The target is a DUF104 domain-containing protein from Candidatus Thermoplasmatota.

Target sequence: MLELRGIRKGIEVLVRNPDAPHQPARRAVVIRTYPSPSRWCVVRFESGDYAQVEEDQVTTMFEEYRKGRD

Starting antibody Fv, numbered sequentially along each chain: VH: EVQLVESGGGLVQPGGSLKLSCAASGFTFSSYWMNWVRQAPGKGLEWVAKINTKSNRYDTYYADSVKDRFTISRDDSKNTAYLQMNNLKTEDTAVYYCAREEITDTGAIDYWGQGTLVTVSS VL: QTVVTQEPSLTVSPGGTVTLTCGSSTGAIDDYWMVNWVQQKPGQAPRGLIGSTSNRVSGTPARFSGSLLGGKAALTLSGVQPEDEAEYYCLLEYRPDLVFGGGTKLTVL

Here is the predicted structure of the unmutated complex.
């Protein structure tokens, strides 16, 4: 669930492309969310393009920082 | 100027089929999600279907009341959205609007066509 | 089935302030919800006023504001004009479903 992971409007995230899993994740900002049980959000990439993405494509900066420390 | 023009409405008997078209102009059609919304005479608005852009693989979504009978599609090269309606019922009688949906920060269903009337009657 | 509830009708004097509300049968509306507001004048096609709960569509007058209020979405009109007489629909976005409220008929007297 987006809420349990702190995925809400205004946070910066990393977004992976499931069709190209070896490409680096792209930086984006969450601009829209949907209520539970929805697993989707809308992000704006640094390039200025938008995408609707699933929560499993998204990594928060907190989650990314924790990976580096573990 | 943004324009959406629906066509293809008419009188049809129960069990019949119609295909509606929504011709778009004045904006980059391929960058917007498209919706069909209907309004029965004297009633409120009812969402019918949505189709996403190519970047979301043209995914489609339907209201339960029309699922398996209606098919939304789009042709970005023609700036046109479609609604194929099969096995029509009298409760499908309504004005059918197409409407564009931004996927930007605003996220609104902002511009609507003038609608096309579908009447399902014996 | 999700039911989206709006006041059936409201009346306001020109220059007055009125708040239309929008509630969901599934629970309180919070900032994880995306709420649209749509205006339909008699005999006309609808037009979008507000997206993402509070963001005005380009061309929406500043007297229209969207917010959350006590677990409901709200559309507030401040300084109501005669041309604001219309039906107002809220639209709640559940991915993948979209659900309209029943609409509020606003009369300006």
């Amino acid at each position: 669930m987006l809420e349990l992971r702190g995925i809400r409007k205004g946070i910066e995230v990393l977004v992976r492309n499931p069709d190209a899993p070896h490409q680096p994740a792209r930086r984006a900002v969450v601009i829209r969310t949907y209520p539970s049980p929805s697993r989707w959000c809308v992000v704006r990439f640094e390039s200025g393009d938008y995408a609707q993405v699933e929560e499993d494509q998204v990594t928060t900066m907190f989650e990314e920082y924790r990976k580096g420390r573990d | 100027e943004v324009q959406l023009v629906e066509s293809g409405g008419g009188l049809v008997q129960p069990g019949g089929s119609l295909k509606l078209s929504c011709a778009a102009s004045g904006f980059t059609f391929s960058s917007y999600w498209m919706n069909w919304v209907r309004q029965a005479p004297g009633k409120g608005l009812e969402w019918v279907a949505k189709i996403n852009t190519k970047s979301n693989r043209y995914d489609t979504y339907y209201a339960d009341s029309v699922k398996d009978r209606f098919t939304i599609s789009r042709d970005d090269s023609k700036n046109t959205a479609y609604l194929q309606m099969n096995n029509l019922k009298t409760e499908d009688t309504a004005v059918y609007y197409c409407a564009r949906e931004e996927i930007t920060d605003t996220g609104a269903i902002d511009y609507w066509g003038q609608g096309t009337l579908v009447t399902v009657s014996s | 089935q999700t039911v989206v509830t709006q006041e059936p009708s409201l009346t306001v004097s020109p220059g007055g302030t009125v708040t239309l509300t929008c509630g969901s049968s599934t629970g309180a509306i919070d900032d994880y919800w995306m709420v649209n507001w749509v205006q339909q004048k008699p005999g006309q096609a609808p037009r979008g006023l507000i997206g993402s709960t509070s963001n005005r569509v380009s061309g929406t007058p500043a007297r229209f504001s969207g917010s959350l209020l006590g677990g409901k979405a709200a559309l507030t009109l401040s300084g109501v004009q005669p041309e604001d007489e219309a039906e107002y629909y809220c639209l709640l976005e559940y991915r993948p479903d979209l659900v309209f409220g029943g609409g509020t008929k606003l009369t300006v007297l």

Every structure and binding outcome here comes from computation, not from experiment.

## Mutant 1: light 34

Light Met34 to Glu, in CDR-L1, is predicted to boost binding. The methionine rests against target Arg32. Glutamate keeps that contact, reaches target Tyr34 and forms a salt bridge with target Lys9, although light Glu93 loses its bridge to target Arg32. This positively charged patch probably suits an acid better than a long, greasy side chain. The mutant becomes the template, the design on which further mutations are made.

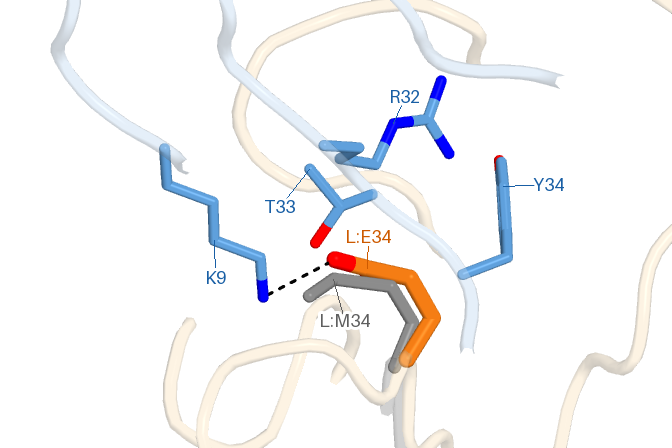
Light Met34 (gray) to Glu (orange), with target Lys9, Arg32, Thr33 and Tyr34 in blue. Each close-up shows one of several predicted models, with close polar atoms joined by dashes; the text counts only contacts that most of the models share.

## Mutant 2: light 52

With light Ser52 to Glu in CDR-L2, the antibody is predicted to bind much more weakly. Serine only grazes target Arg32, and the mutant has no reliable pose, so the contacts leave the cause open. Placing an acid near an arginine is evidently no guarantee of a gain. The template keeps its serine.

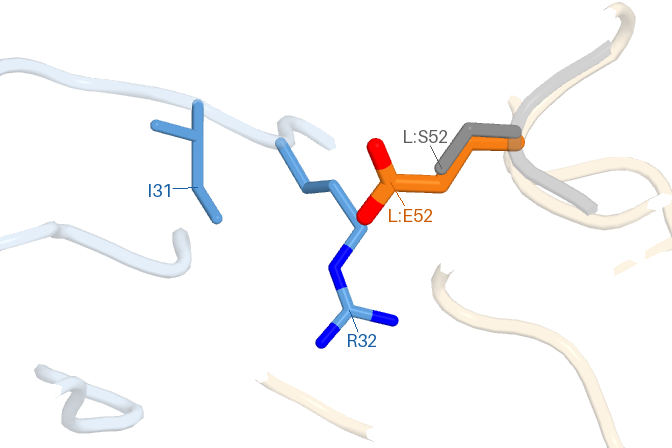
Light Ser52 to Glu, overlaid on the template's pose near target Ile31 and Arg32.

## Mutant 3: heavy 52 and light 32

Heavy Asn52 to Asp in CDR-H2 and light Tyr32 to Pro in CDR-L1 are together predicted to diminish binding sharply. The asparagine hardly meets target Gln52, but the tyrosine lies against target Leu2, Glu3, Ile7, Arg8 and Thr33 and hydrogen bonds to the target backbone. Proline lacks both the aromatic ring and a backbone NH, making it the likelier culprit, though the paired mutations and an uncertain pose prevent a firm answer. Neither is kept.

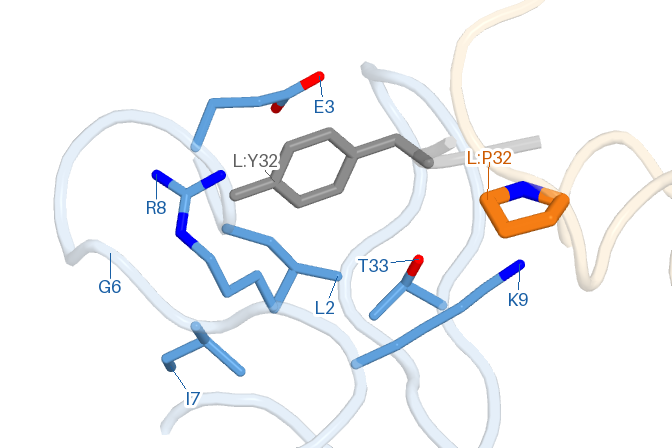
Light Tyr32 to Pro, overlaid on the template's pose beside target Leu2, Glu3, Ile7, Arg8 and Thr33.

## Mutant 4: heavy 56 and light 95

Combining heavy Asn56 to Arg in CDR-H2 with light Arg95 to Gly in CDR-L3 is predicted to boost binding greatly. Heavy 56 trades a hydrogen bond to the backbone of target Gln52 for packing against target Trp40 and Gln52, plus a salt bridge with target Glu54. Light 95 gives up most of its hold on target Tyr34, Trp40 and Gln52.

Heavy Trp33 now settles against target Arg32, Tyr34 and Trp40, perhaps because glycine leaves room for a closer fit. The credit cannot be divided between the mutations, and both enter the template.

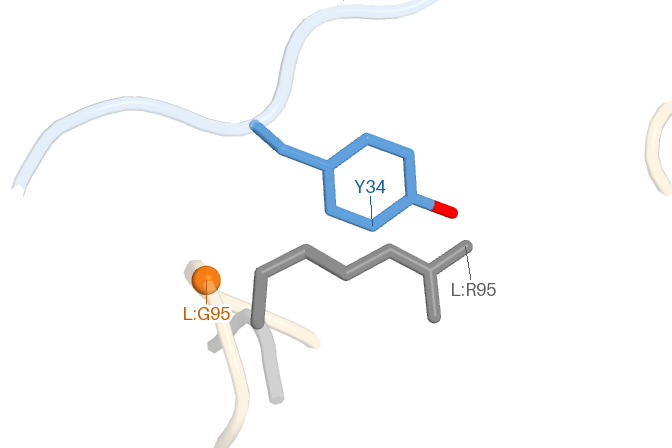
Light Arg95 to Gly beside target Tyr34, with the previous binder overlaid on the new pose.

## Mutant 5: heavy 104 and light 32

The mutant carrying heavy Thr104 to Ile in CDR-H3 and light Tyr32 to Gln is predicted to bind far more weakly. Isoleucine touches target Tyr50 just as threonine does. Glutamine, however, retains only packing with target Arg8, losing the tyrosine's hydrogen bonds and its contacts with target Glu3, Thr33 and Pro35. That points toward the missing tyrosine without isolating it. The template stands.

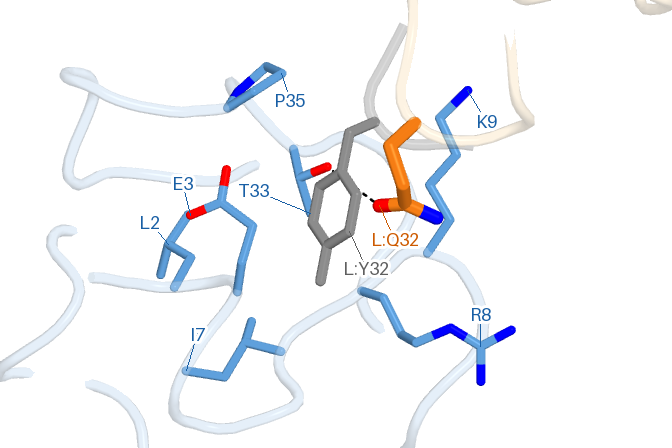
Light Tyr32 to Gln among target Glu3, Ile7, Arg8, Thr33 and Pro35.

## Mutant 6: light 31 and 52

Light Asp31 to Pro in CDR-L1, paired with light Ser52 to Gly, is predicted to diminish binding severely. The aspartate's salt bridge with target Arg8 disappears, as does the hydrogen bond from light Tyr32 to that arginine. Light 52 merely brushes target Lys9 in either form. The lost charge is a plausible cause, but proline and glycine could also alter their loops. Both are dropped.

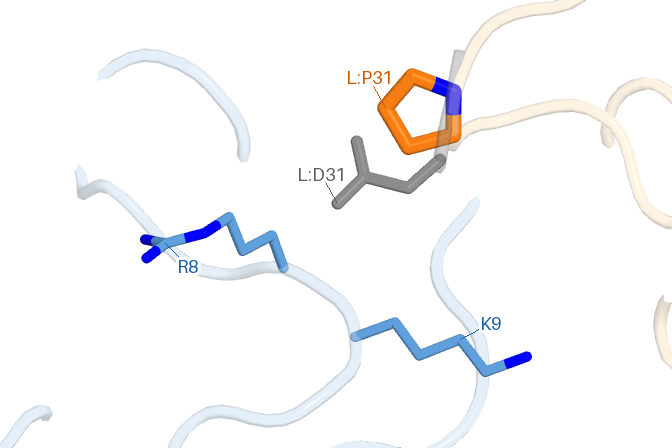
Light Asp31 to Pro near target Arg8 and Lys9.

## Mutant 7: light 31

On its own, light Asp31 to Leu is predicted to diminish binding. Leucine finds no lasting contact, and target Arg8 again loses both the salt bridge and its hydrogen bond with light Tyr32. The aspartate may therefore hold the arginine where the tyrosine can reach it, and it stays in the template.

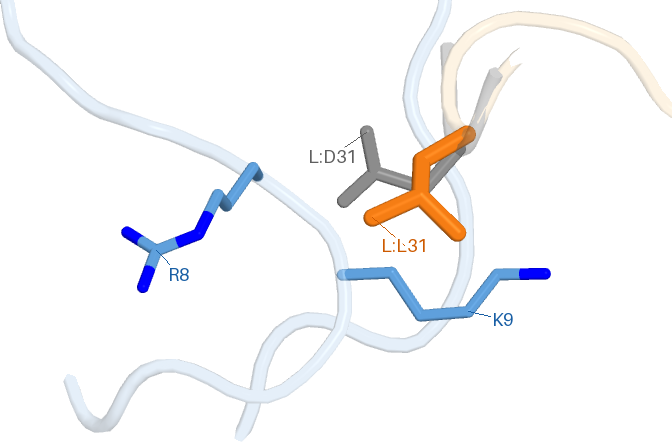
Light Asp31 to Leu near target Arg8 and Lys9.

## Mutant 8: heavy 104 and light 32

With heavy Thr104 to Gly and light Tyr32 to Asn, the antibody is predicted to bind much more weakly. Glycine has no side chain to lay against target Tyr50, while asparagine only skims target Arg8, Lys9 and Thr33 and makes none of the tyrosine's hydrogen bonds. Either loss could matter, and the template is unchanged.

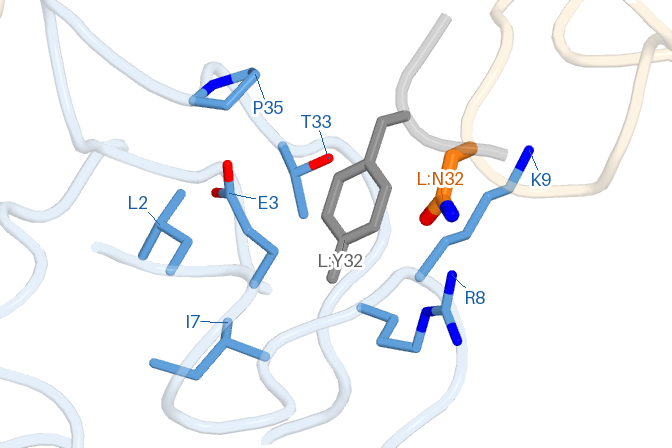
Light Tyr32 to Asn, with target Glu3, Ile7, Arg8, Lys9 and Thr33.

## Mutant 9: heavy 56 and light 34

Pairing heavy Arg56 to Tyr with light Glu34 to Tyr is predicted to diminish binding greatly. Both rings find something to touch: target Ala51 and Gln52 for the heavy chain, target Arg32 for the light. But the original side chains' salt bridges to target Glu54, Lys9 and Arg32 are gone, and the antibody shifts on the target. Neutral rings seem a poor exchange at one or both sites, so neither carries forward.

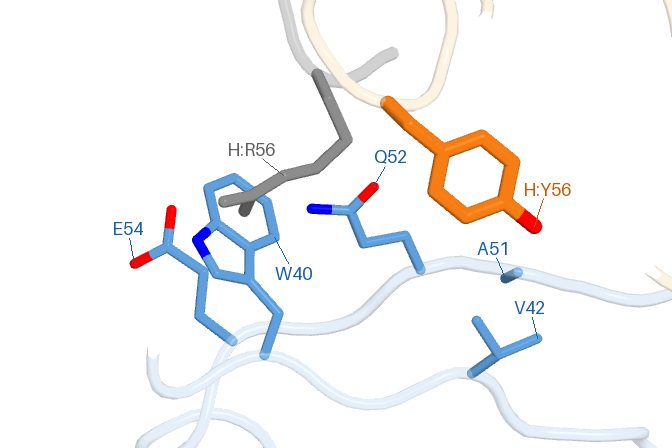
Heavy Arg56 to Tyr, with target Trp40, Val42, Ala51, Gln52 and Glu54.

## Mutant 10: heavy 33 and 105

Heavy Trp33 to Tyr in CDR-H1 and heavy Asp105 to Ile in CDR-H3 give a mutant predicted to bind far more weakly. In the template, the tryptophan spans target Arg32, Tyr34, Trp40, Val42 and Gln52, while the aspartate pairs with target Arg44 and hydrogen bonds to target Tyr50. A smaller ring or a missing charge could each be costly, but no dependable pose emerges to show how. Both original residues stay.

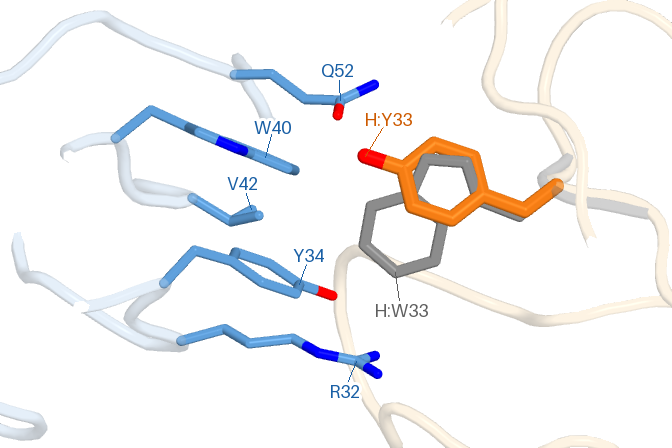
Heavy Trp33 to Tyr, overlaid on the template's pose against target Arg32, Tyr34, Trp40, Val42 and Gln52.

## Mutant 11: light 96

Light Pro96 to Thr, in CDR-L3, is predicted to leave binding about the same. Proline lightly touches target Pro37 and Ser38, and threonine just reaches the latter. The position appears peripheral, and the template retains proline.

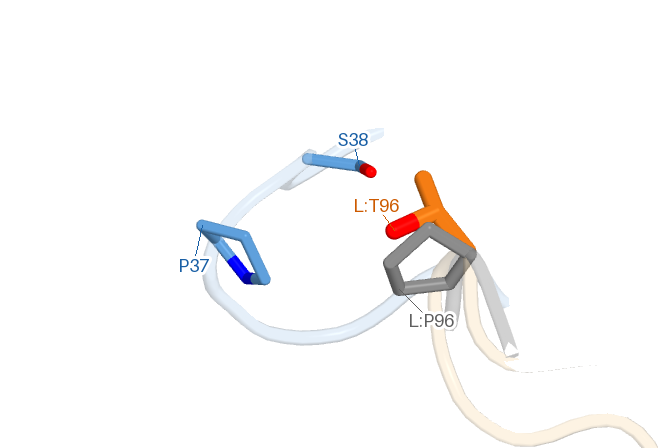
Light Pro96 to Thr beside target Pro37 and Ser38.

## Mutant 12: heavy 101

Predicted binding is essentially unchanged by heavy Glu101 to Gln in CDR-H3. Its salt bridge with target Arg32 fades to a glancing contact, while light Glu93 gains a hydrogen bond to target Tyr34. Target Arg32 also pairs with light Glu34 in the template, which may make this acid dispensable. The mutation is not adopted.

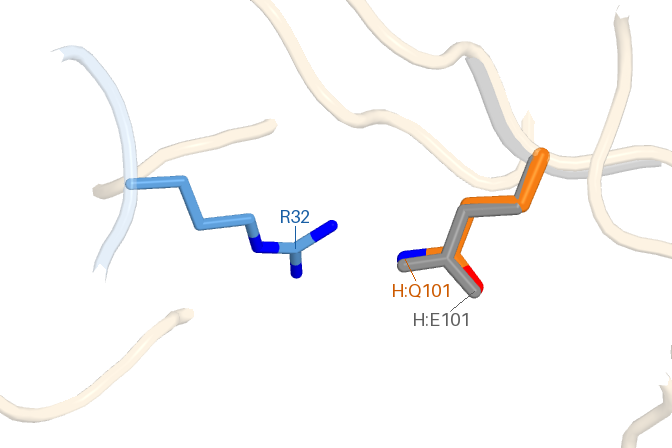
Heavy Glu101 to Gln next to target Arg32.

## Mutant 13: heavy 52

With heavy Asn52 to Phe, the antibody is predicted to bind more tightly. A hydrogen bond to target Gln52 gives way to packing against target Tyr34 and Trp40, an aromatic surface that probably suits a ring better than a small polar group. Nearby, heavy Lys50 and Ser55 gain hydrogen bonds to target Tyr34 and Gln52 respectively, and heavy Arg57 forms a salt bridge with target Glu54. This becomes the template.

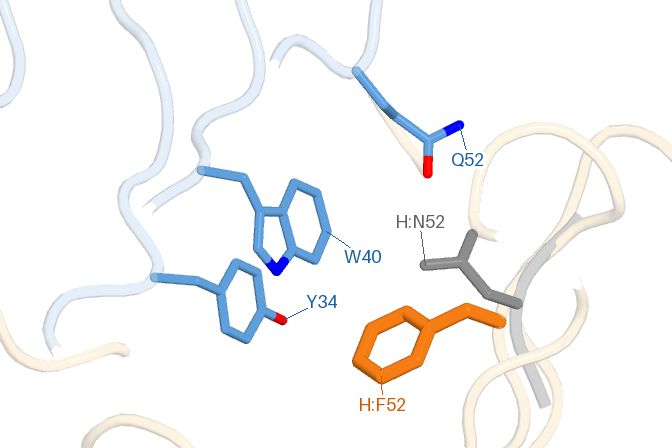
Heavy Asn52 to Phe, with target Tyr34, Trp40 and Gln52.

## Mutant 14: heavy 53

Heavy Thr53 to Tyr, also in CDR-H2, is predicted to diminish binding. Threonine hydrogen bonds to target Gln52, and tyrosine still engages it through packing and a backbone hydrogen bond. However, heavy Ser55 loses its bond to that residue, and heavy Arg56 no longer lies against target Trp40 and Gln52. The bulky ring may displace its neighbours. Threonine stays.

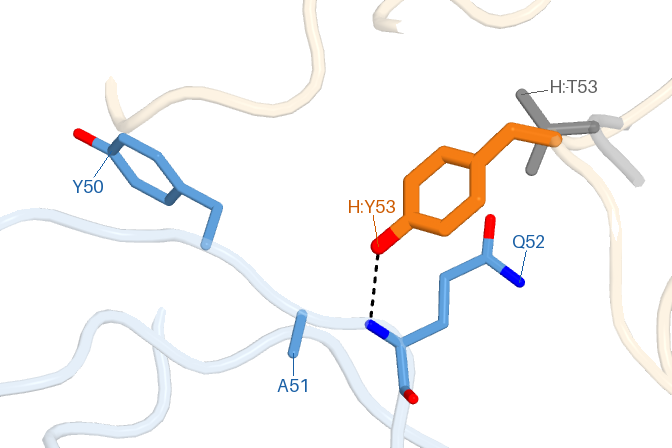
Heavy Thr53 to Tyr near target Tyr50, Ala51 and Gln52.

## Mutant 15: heavy 55 and light 34

Together, heavy Ser55 to Tyr in CDR-H2 and light Glu34 to Ala are predicted to make little difference to binding. The serine's hydrogen bond to target Gln52 and the glutamate's salt bridges to target Lys9 and Arg32 vanish, while light Ser52 gains a backbone hydrogen bond to target Lys9. The mutations may offset each other, or part of the gain in mutant 1 may come from removing methionine. The template takes neither.

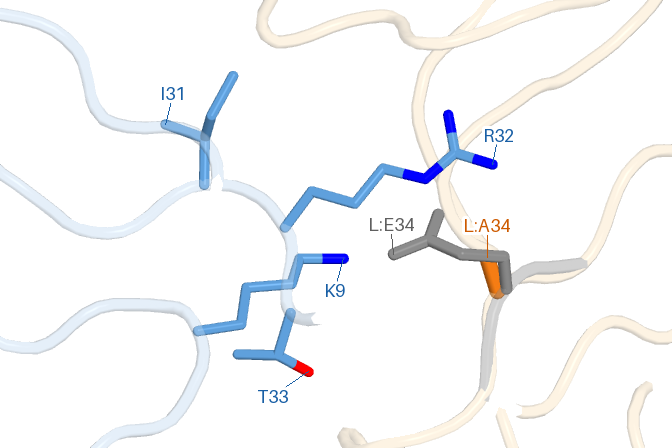
Light Glu34 to Ala, with target Lys9, Ile31, Arg32 and Thr33.

## Mutant 16: heavy 56

Heavy Arg56 to Phe is predicted to diminish binding sharply. Phenylalanine still covers target Trp40 and Gln52 and adds target Val42, but it cannot form the salt bridge with target Glu54. Heavy Trp33 also loses its packing with target Trp40 and Val42. This single mutation suggests that packing alone cannot replace arginine's charge and reach, and the template keeps the arginine.

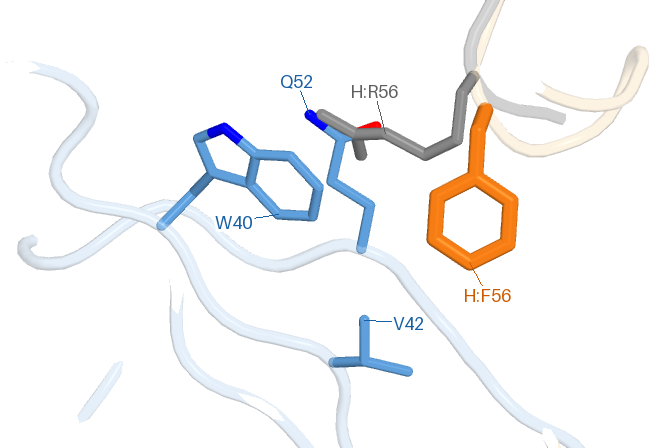
Heavy Arg56 to Phe near target Trp40, Val42 and Gln52, with the previous binder overlaid on the new pose.

## Mutant 17: heavy 103

The CDR-H3 mutant heavy Ile103 to Ser is predicted to bind far more weakly. Isoleucine nestles against target Val42 and Gln52, and a small polar serine would presumably leave that space unfilled, though the mutant's pose is too uncertain to confirm it. Isoleucine remains.

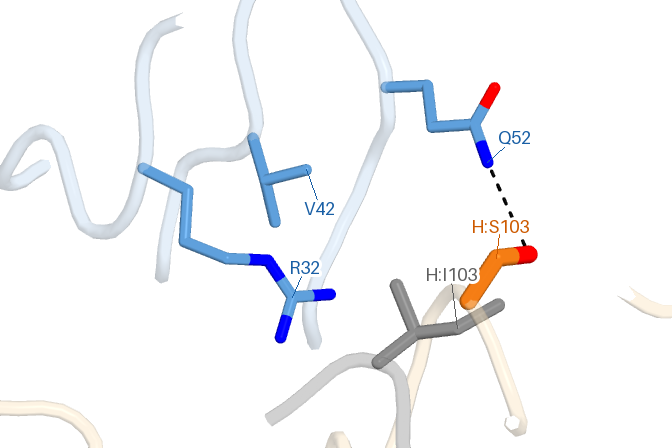
Heavy Ile103 to Ser, with target Arg32, Val42 and Gln52.

## Mutant 18: heavy 107 and light 32

Heavy Gly107 to Arg in CDR-H3, combined with light Tyr32 to Arg, is predicted to diminish binding severely. In the template, the glycine backbone hydrogen bonds to target Arg32, and the tyrosine sits against target Glu3, Ile7 and Arg8. Each new arginine would approach a target arginine, so repulsion or crowding is plausible, but there is no trustworthy pose to check. Neither is kept.

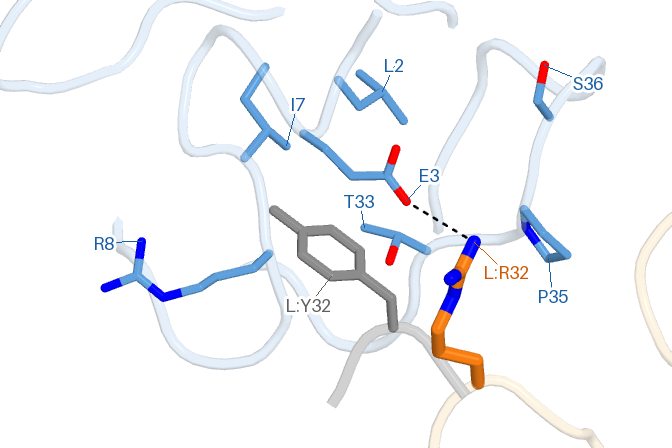
Light Tyr32 to Arg among target Glu3, Ile7, Arg8, Thr33 and Pro35.

## What this target wants

The best design in the series is mutant 13, which is predicted to bind far more tightly than the start. It carries heavy Asn52 to Phe, heavy Asn56 to Arg, light Met34 to Glu and light Arg95 to Gly.

Final sequence: VH: EVQLVESGGGLVQPGGSLKLSCAASGFTFSSYWMNWVRQAPGKGLEWVAKIFTKSRRYDTYYADSVKDRFTISRDDSKNTAYLQMNNLKTEDTAVYYCAREEITDTGAIDYWGQGTLVTVSS VL: QTVVTQEPSLTVSPGGTVTLTCGSSTGAIDDYWEVNWVQQKPGQAPRGLIGSTSNRVSGTPARFSGSLLGGKAALTLSGVQPEDEAEYYCLLEYGPDLVFGGGTKLTVL

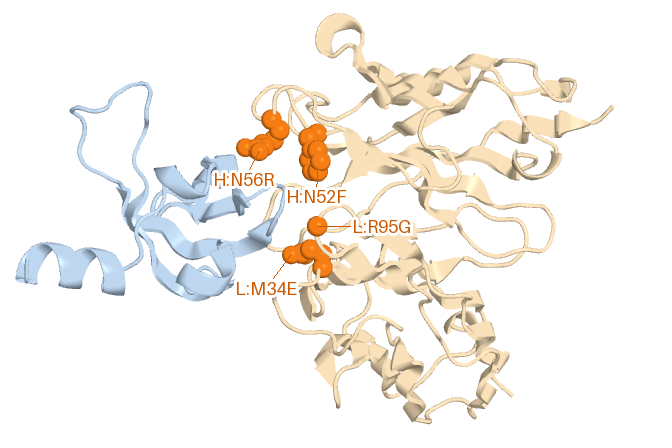
The final complex, with the target pale blue, the binder pale orange and side chains that differ from the start as orange spheres.

The predictions favor large hydrophobic side chains over the target strands bearing Tyr34, Trp40 and Val42, supplied here by heavy Trp33, Phe52 and Ile103, with light Gly95 possibly making room. At heavy 56 they favor arginine, which both packs and pairs with target Glu54. Around target Arg8, they favor an acid at light 31 and tyrosine at light 32, while heavy Asp105 complements target Arg44 and Tyr50. The evidence for heavy Trp33 and Asp105 and for light Tyr32 and Gly95 comes only from contacts and paired mutations.

Some salt bridges appear optional, since glutamine is tolerated at heavy 101, as is alanine at light 34 alongside heavy Tyr55. The predictions argue against glutamate at light 52, a bulky ring at heavy 53, a small polar residue at heavy 103, and hydrophobic replacements for the charges at heavy 56 and light 31.